User: How can a small protein grip a site that combines a positively charged pocket with a neighboring surface of nonpolar patches and acidic side chains? The target is phosphohistidine phosphatase from Candidatus Marinarcus aquaticus, and the design is a 71-residue minibinder.

Target sequence: MMLELFLIRHAKSSWKDLTLDDFERPLNKRGKYSALFMSEKLLKKAAIPDMILCSPAKRAKATSKPFCKTLKVSNIHFDPLIYEASMHDLYTMIKQISPSHKKVFLIGHNPELNALAYELVQHQENIPTCGIVHIQFHTQLWENVTQECAKKVNFYFPKQYNDFFDYF

Starting binder: DDDDDDDYDDNPLAYLRRVARKIIKAEAAIEREAASRRYDEATYGMLLRDYRYLVGAYRRALARYLYDAAR

Co-folded model of the target and the binder:
């Protein structure tokens, strides 16, 4: 029996208004498209989560909307700890997930997502915006997840797909 | 174009400030664990790796920022 975690970096944000606090920065047009594009790729893989944990930063909230709509997921939680998290903070949070949730998306930020992917599955590549690292844990309880039971299933990102470039 | 550091590219100074705040918090977490009655070696090791990663990310972003500003 397995647990699954999808580490998802928020989509590309806008540069246009430098007077905004970082927390309030919105997605740009490319970022909105990327989030929809990647949500459709996950639908084709039948990657439907039981729960989404998401940063409340505006760019992360906006990223989550196409995932929720495309995948028909209503169980989403916005946790301010994700915005302020280091890698260890995220690790502690995932260990606290209820065992009733088997497939979980975590929508967050770099550099801590890069660090967590490296810690758990030795993933060395940068996770670009809307990049997704899919991890399986060979355990039944989130409290028992460690690098020792973790396996990287795959890594998905928008520029990996030729049809992503048709939009631009 | 490769957009490996999109948060940096969007607003470099905001990125640097955000990572710096996390470094300060990570350093405090290391100090708390080192002084804890319930010290855990695995936790302490992970906190050190977390801190090192954040510092590395900050240094790379700062070096890039200074290089771009000089061009």
């Amino acid at each position: 029996m397995m647990l699954e975690l999808f580490l998802i970096r928020h989509a590309k944000s806008s540069w246009k208004d430098l007077t905004l606090d970082d927390f309030e920065r919105p997605l740009n047009k490319r970022g909105k498209y990327s989030a929809l594009f990647m949500s459709e790729k996950l639908l084709k893989k039948a990657a439907i989560p039981d729960m989404i944990l998401c940063s409340p930063a505006k760019r992360a909230k906006a990223t989550s909307k196409p995932f929720c709509k495309t995948l028909k997921v209503s169980n989403i939680h916005f946790d301010p700890l994700i915005y302020e998290a280091s890698m260890h903070d995220l690790y502690t949070m995932i260990k606290q997930i209820s065992p009733s949730h088997k497939k979980v998306f975590l929508i967050g930020h770099n550099p801590e997502l890069n660090a967590l992917a490296y810690e758990l599955v030795q993933h060395q590549e940068n996770i670009p915006t809307c990049g997704i690292v899919h991890i399986q844990f060979h355990t039944q309880l989130w409290e028992n997840v460690t690098q020792e039971c973790a396996k990287k299933v795959n890594f998905y990102f928008p520029k990996q797909y030729n049809d992503f470039f048709d939009y631009f | 174009d490769d957009d490996d550091d999109d948060d940096y590219d969007d607003n470099p100074l905001a990125y640097l400030r955000r990572v710096a705040r996390k470094i300060i918090k990570a350093e405090a977490a290391i100090e708390r664990e080192a002084a804890s009655r319930r010290y855990d070696e695995a936790t302490y090791g992970m906190l050190l790796r977390d801190y090192r990663y954040l510092v590395g990310a900050y240094r790379r972003a700062l070096a890039r920022y200074l290089y771009d500003a000089a061009r």

Reply: The binder begins with an aspartate-rich loop beside the target's basic R9, K12, R25 and R59. Helix 1 offers positive charges to target E84, D89 and E112, while helix 2 covers the surface around M87, H88 and P111. All structures and binding effects here are computed predictions rather than measurements. Each candidate is compared with the template, the best design so far.

User: What does K22N do?

Reply: Binder K22, in helix 1, forms a salt bridge with target E112 and hydrogen bonds to the backbone of Y83 and A85. The mutation is predicted to be severely damaging. Asparagine only grazes this patch, probably being too short to keep those bonds and too polar to offer a nonpolar contact instead.

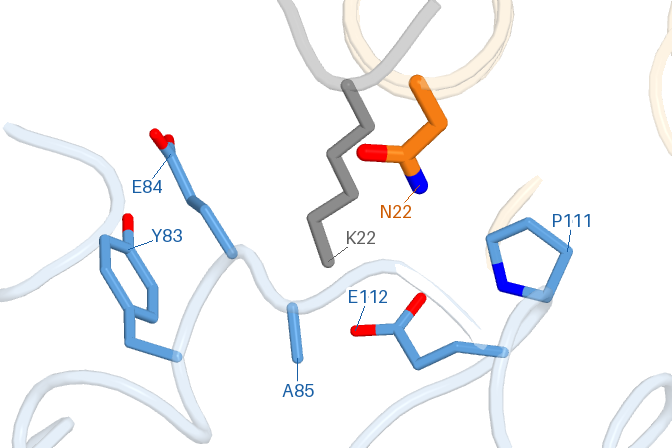
K22N near target Y83, E84, A85 and E112, with the old side chain gray, the new one orange and target residues blue. Only one of the repeated predictions is pictured each time, with dashes for its possible hydrogen bonds; the discussion ignores those that don't recur across predictions.

User: What about R49Q with D50R?

Reply: In helix 2, binder R49 pairs with target E119, and D50 hydrogen bonds to target S86 and the backbone of M87 and H88. This candidate is a far poorer predicted binder. It has no reliable placement, so its contacts are unknown. Arginine may be unsuited to a spot that wants a small hydrogen-bond acceptor, but either mutation could be responsible.

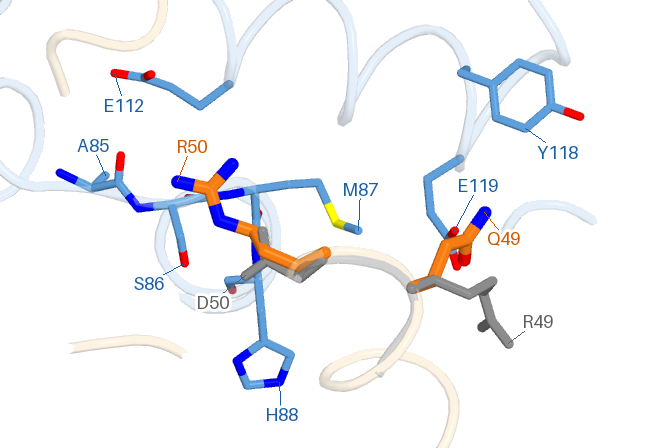
R49Q and D50R overlaid on the template's pose, near target S86, M87, H88 and E119.

User: And L47N with L54F?

Reply: Both lie in helix 2, where L47 rests against target H88 and L54 skims S86 and P111. The modelled interface deteriorates sharply. N47 nearly loses H88, F54 meets target P111, E112 and A115, and the binder shifts, separating its Y15 from P111. The ring may be displacing its neighbors, though losing L47 could also matter.

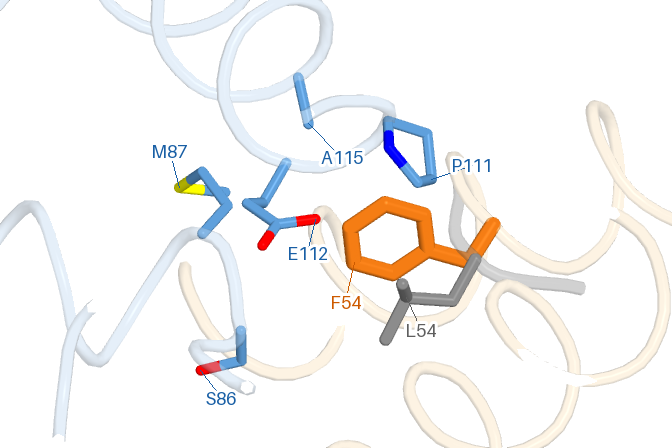
L54F beside target P111, E112 and A115.

User: How do M46F and L54Y fare?

Reply: Binder M46, in helix 2, nestles among target M87, H88, Y91 and E119, while L54 makes only glancing contact. The pair is far inferior by the score. F46 keeps the same neighbors, and Y54 reaches target P111, A115 and the M87 backbone, but binder Y15 again leaves P111. Added bulk plausibly disturbs the fit, although neither ring can be blamed alone.

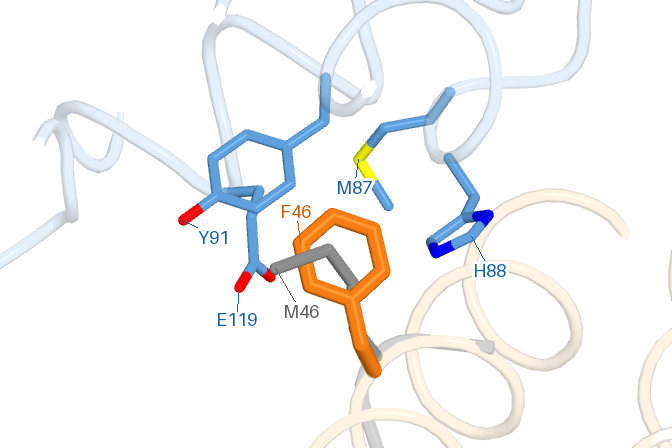
M46F among target M87, H88, Y91 and E119.

User: What happens with D7E and D50N?

Reply: Binder D7, in the loop, forms salt bridges with target R9 and R59 and a hydrogen bond to H10, while D50 holds the target's S86 to H88 stretch. The combination is predicted to be strongly deleterious. No dependable pose emerges. Even conservative changes might upset a site sensitive to length or charge, but their effects cannot be separated here.

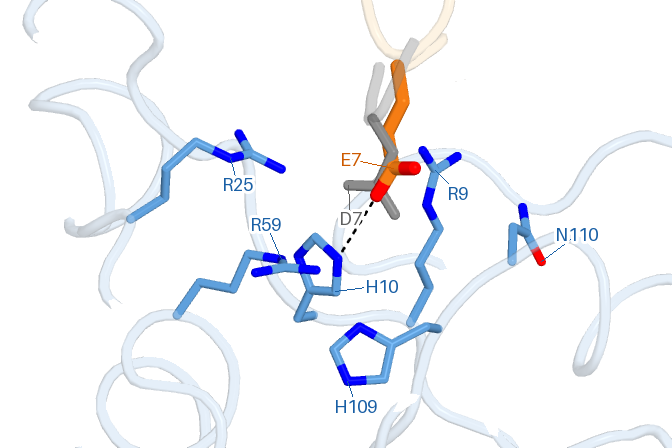
D7E with target R9, H10, R25 and R59.

User: What about D2G with R49Y?

Reply: Binder D2, in the loop, has no steady partner, and R49 pairs with target E119. The modelled interface deteriorates greatly. G2 stays free, while Y49 lies against target M87 and Y118 without the salt bridge. That loss is a plausible cause, though glycine also changes the loop's charge and flexibility.

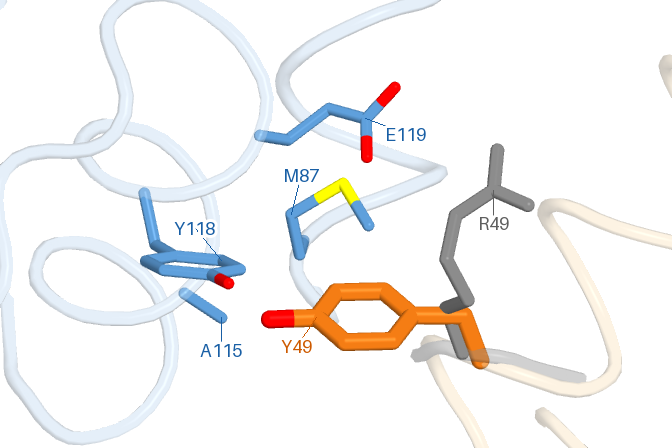
R49Y near target M87, Y118 and E119.

User: And M46A alone?

Reply: Binder M46 occupies the patch formed by target M87, H88, Y91 and E119. Alanine is predicted to be highly damaging. It retains only a faint contact with H88, suggesting that this patch needs a larger nonpolar side chain to cover it.

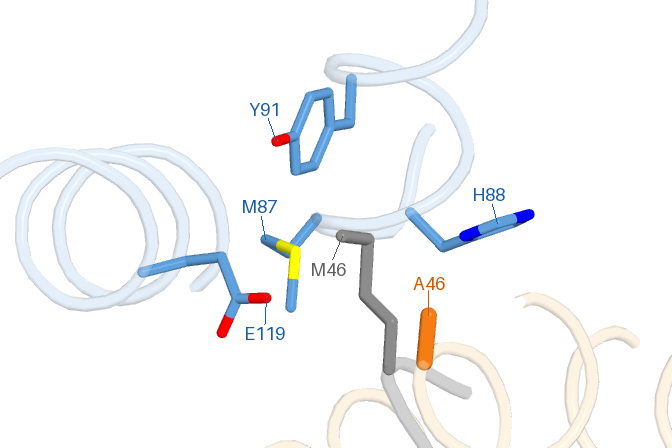
M46A among target M87, H88, Y91 and E119.

User: What do D4Q and D50V do?

Reply: The backbone of binder loop residue D4 hydrogen bonds to target R9 and N126, and D50 bonds to S86, M87 and H88. The candidate is far inferior by the score, and its placement is uncertain. Valine's side chain cannot accept hydrogen bonds. Every candidate so far that replaces D50 loses a reliable pose, which implicates the aspartate, although each carries another mutation.

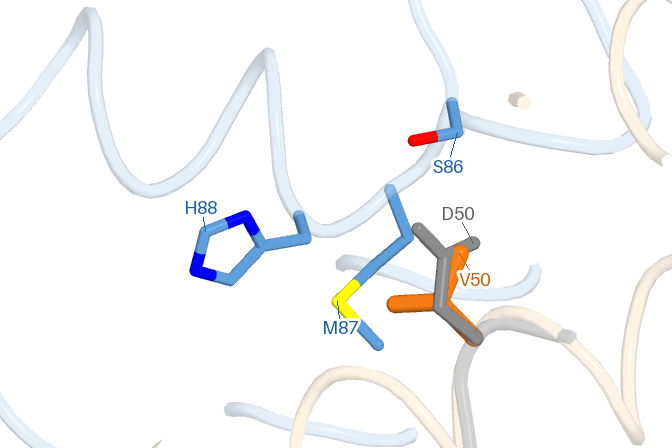
D50V superimposed on the template's pose, beside target S86, M87 and H88.

User: How about D9T?

Reply: Binder D9 sits in the loop without a lasting target contact. The mutation is predicted to be neutral, and the starting design remains the template. Threonine finds no partner either, which probably explains the indifference.

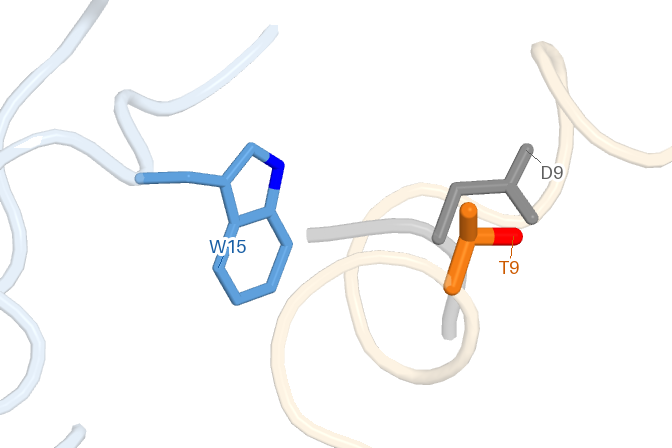
D9T with target W15.

User: What does M46L do?

Reply: This is again the methionine touching target M87, H88, Y91 and E119. The modelled interface improves, and this candidate becomes the template. Leucine has the same neighbors, so the contacts alone do not explain the gain. Its less flexible side chain may fill the patch well, covering more than alanine without phenylalanine's bulk.

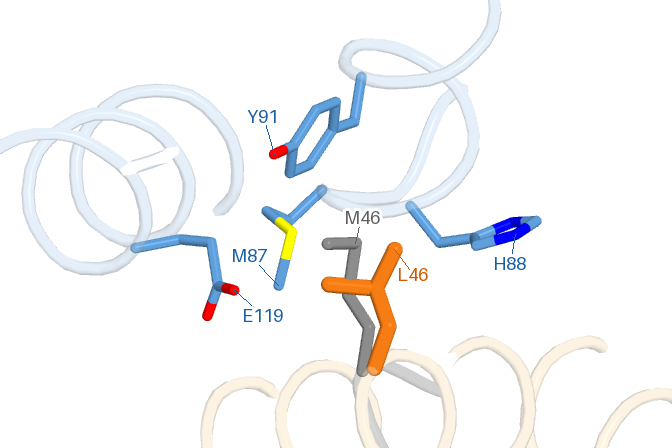
M46L among target M87, H88, Y91 and E119.

User: With L46 carried forward, what about D7M and A57V?

Reply: Binder D7 now engages target R9, H10, R25 and R59, and A57, in helix 2, touches P111. The result is a much poorer predicted binder. M7 trades the basic pocket for target W15. V57 still meets P111, but binder Y15 and V19 lose it. Crowding by valine and lost charge pairing are both possible causes.

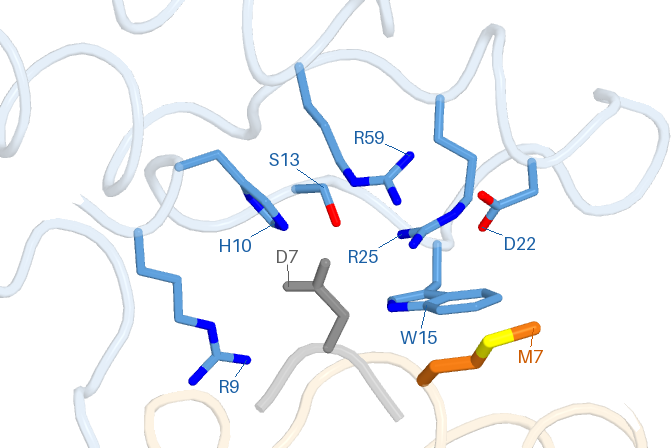
D7M with target R9, W15, R25 and R59.

User: And D9L with K22L?

Reply: Binder D9 has no stable partner, whereas K22 bonds to target E112 and the Y83 and A85 backbone. Together the mutations are predicted to be deleterious. L9 stays free, L22 moves against target P111, and binder D7 loses target H10, R25 and R59. The new nonpolar contact may not repay the lost polar ones in this combination.

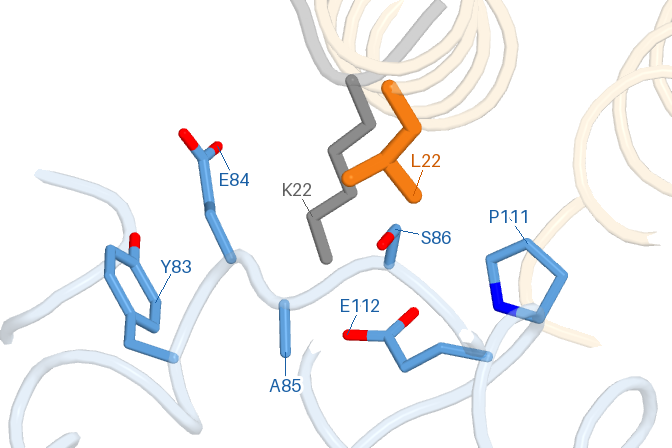
K22L near target Y83, A85, P111 and E112.

User: What if K22L comes with A29K?

Reply: Binder K22 has those same polar bonds, and A29, further along helix 1, has no consistent contact. This pair is predicted to be tolerated, leaving the template unchanged. L22 leans on target E84, and K29 bonds to S86 and D89. Those additions may offset the losses, which again include binder D7's links to target H10, R25 and R59.

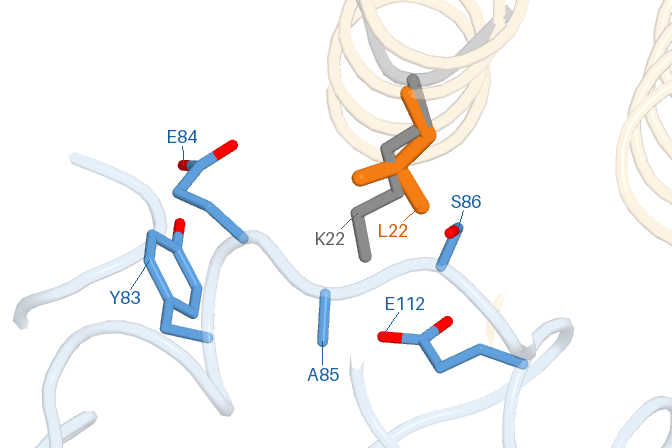
K22L near target E84, S86 and E112.

User: What does A29K do by itself?

Reply: Binder A29 has no steady contact to give up. The candidate is level with the template by the score and is not kept. K29 hydrogen bonds to target H88 and pairs with D89, but such surface bonds may only just repay the cost of shedding water.

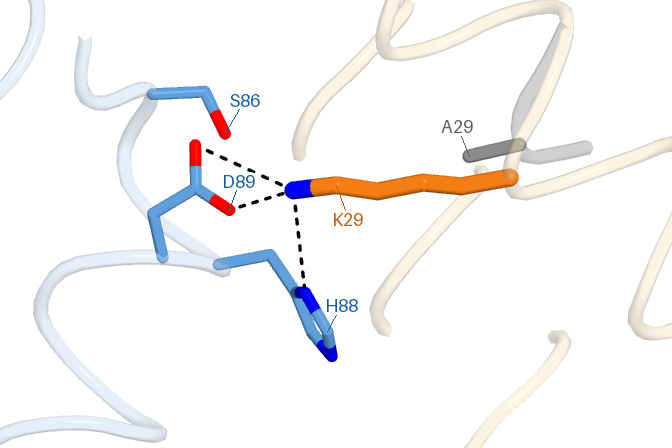
A29K beside target S86, H88 and D89.

User: And D7M by itself?

Reply: Binder D7 pairs with target R9, R25 and R59 and bonds to H10. Its replacement is predicted to be neutral, so the template stands. M7 has no settled partner, but binder D9 picks up target H10 and binder P12 meets W15, so the loop apparently compensates. This suggests that the earlier damage from D7M with A57V involves the valine, alone or in combination.

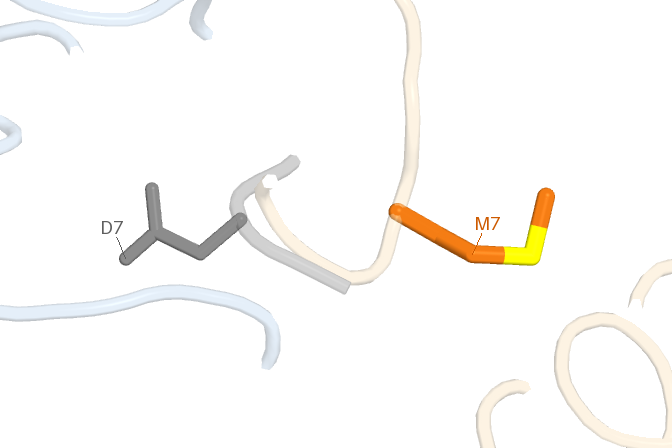
D7M with the template overlaid on the new pose and no target residue near enough to draw.

User: How do D7M and A29K behave together?

Reply: In the template, D7 occupies the target's basic pocket and A29 is unengaged. The modelled interface holds about steady, and the pair is not adopted. M7 brushes target R9 and N126. K29 pairs with target D89 while binder K25 loses it, so one salt bridge seems simply to replace another.

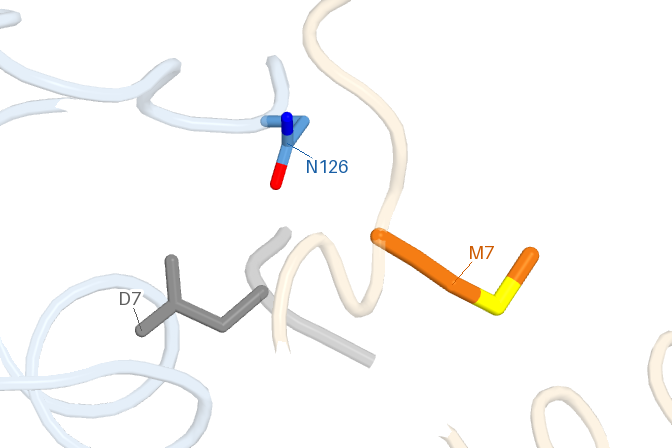
D7M near target N126, with the template overlaid on the new pose.

User: What about D7M with K22L?

Reply: Binder D7 pairs with the target's pocket arginines, and K22 bonds to target E112, Y83 and A85. The combination is predicted to be advantageous and becomes the template. L22 settles against target P111, while the backbones of binder M7, D3 and D5 hydrogen bond to target R9, K159 and N126, respectively. Since D7M alone is neutral and K22L brings no gain in its other pairings, the mutations seem to cooperate. Perhaps releasing D7 lets the loop adapt as leucine approaches P111.

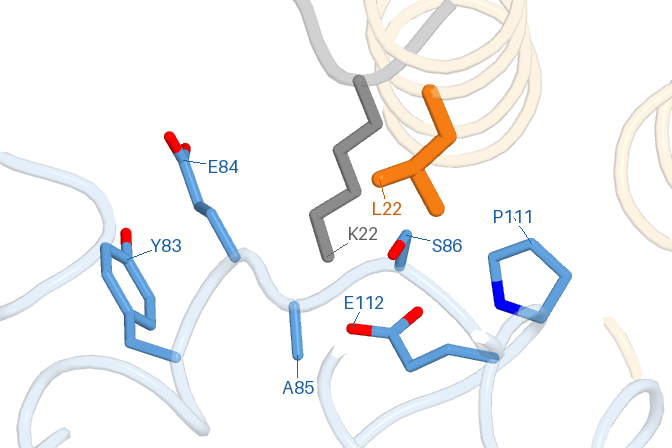
K22L beside target Y83, A85, P111 and E112.

User: Which design is best overall, and what does this target want?

Reply: The best carries D7M, K22L and M46L. It is a far better predicted binder than the start, with a confidently modelled interface.

Final binder: DDDDDDMYDDNPLAYLRRVARLIIKAEAAIEREAASRRYDEATYGLLLRDYRYLVGAYRRALARYLYDAAR

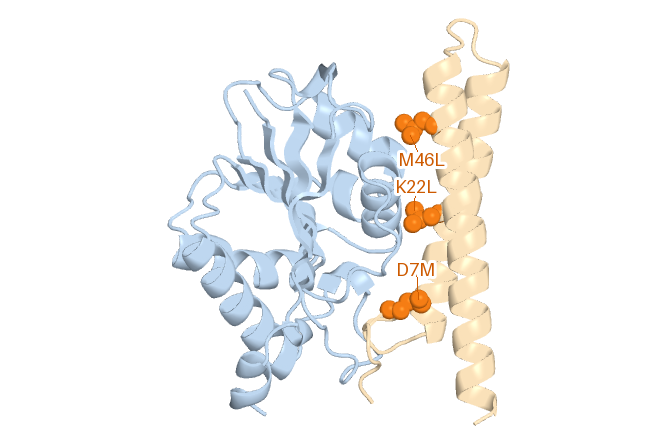
The final complex, with the target pale blue, the binder pale orange and the side chains of D7M, K22L and M46L as orange spheres.

The predictions favor nonpolar cover for target P111, supplied by binder Y15, V19, L22 and L54, with Y53 nearby on target A115 and Y118. Leucine at 22 helps only alongside M7 among the pairings tried. At binder position 46, leucine suits the target's M87, H88 and Y91 patch, with L47 next to it on H88.

Around these contacts, the favored design keeps complementary charges: binder R18, R21, K25 and R49 face target E112, E84, D89 and E119, respectively. Binder D50 accepts a hydrogen bond from the target's M87 backbone and appears worth preserving. The loop stays acidic to meet target K12, R25 and R30, though it can spare the charge at 7.

The predictions argue against alanine at 46 and asparagine at 22. More tentatively, because the evidence comes from paired mutations, they disfavor replacing R49 or D50, placing aromatic rings at 54, and enlarging A57.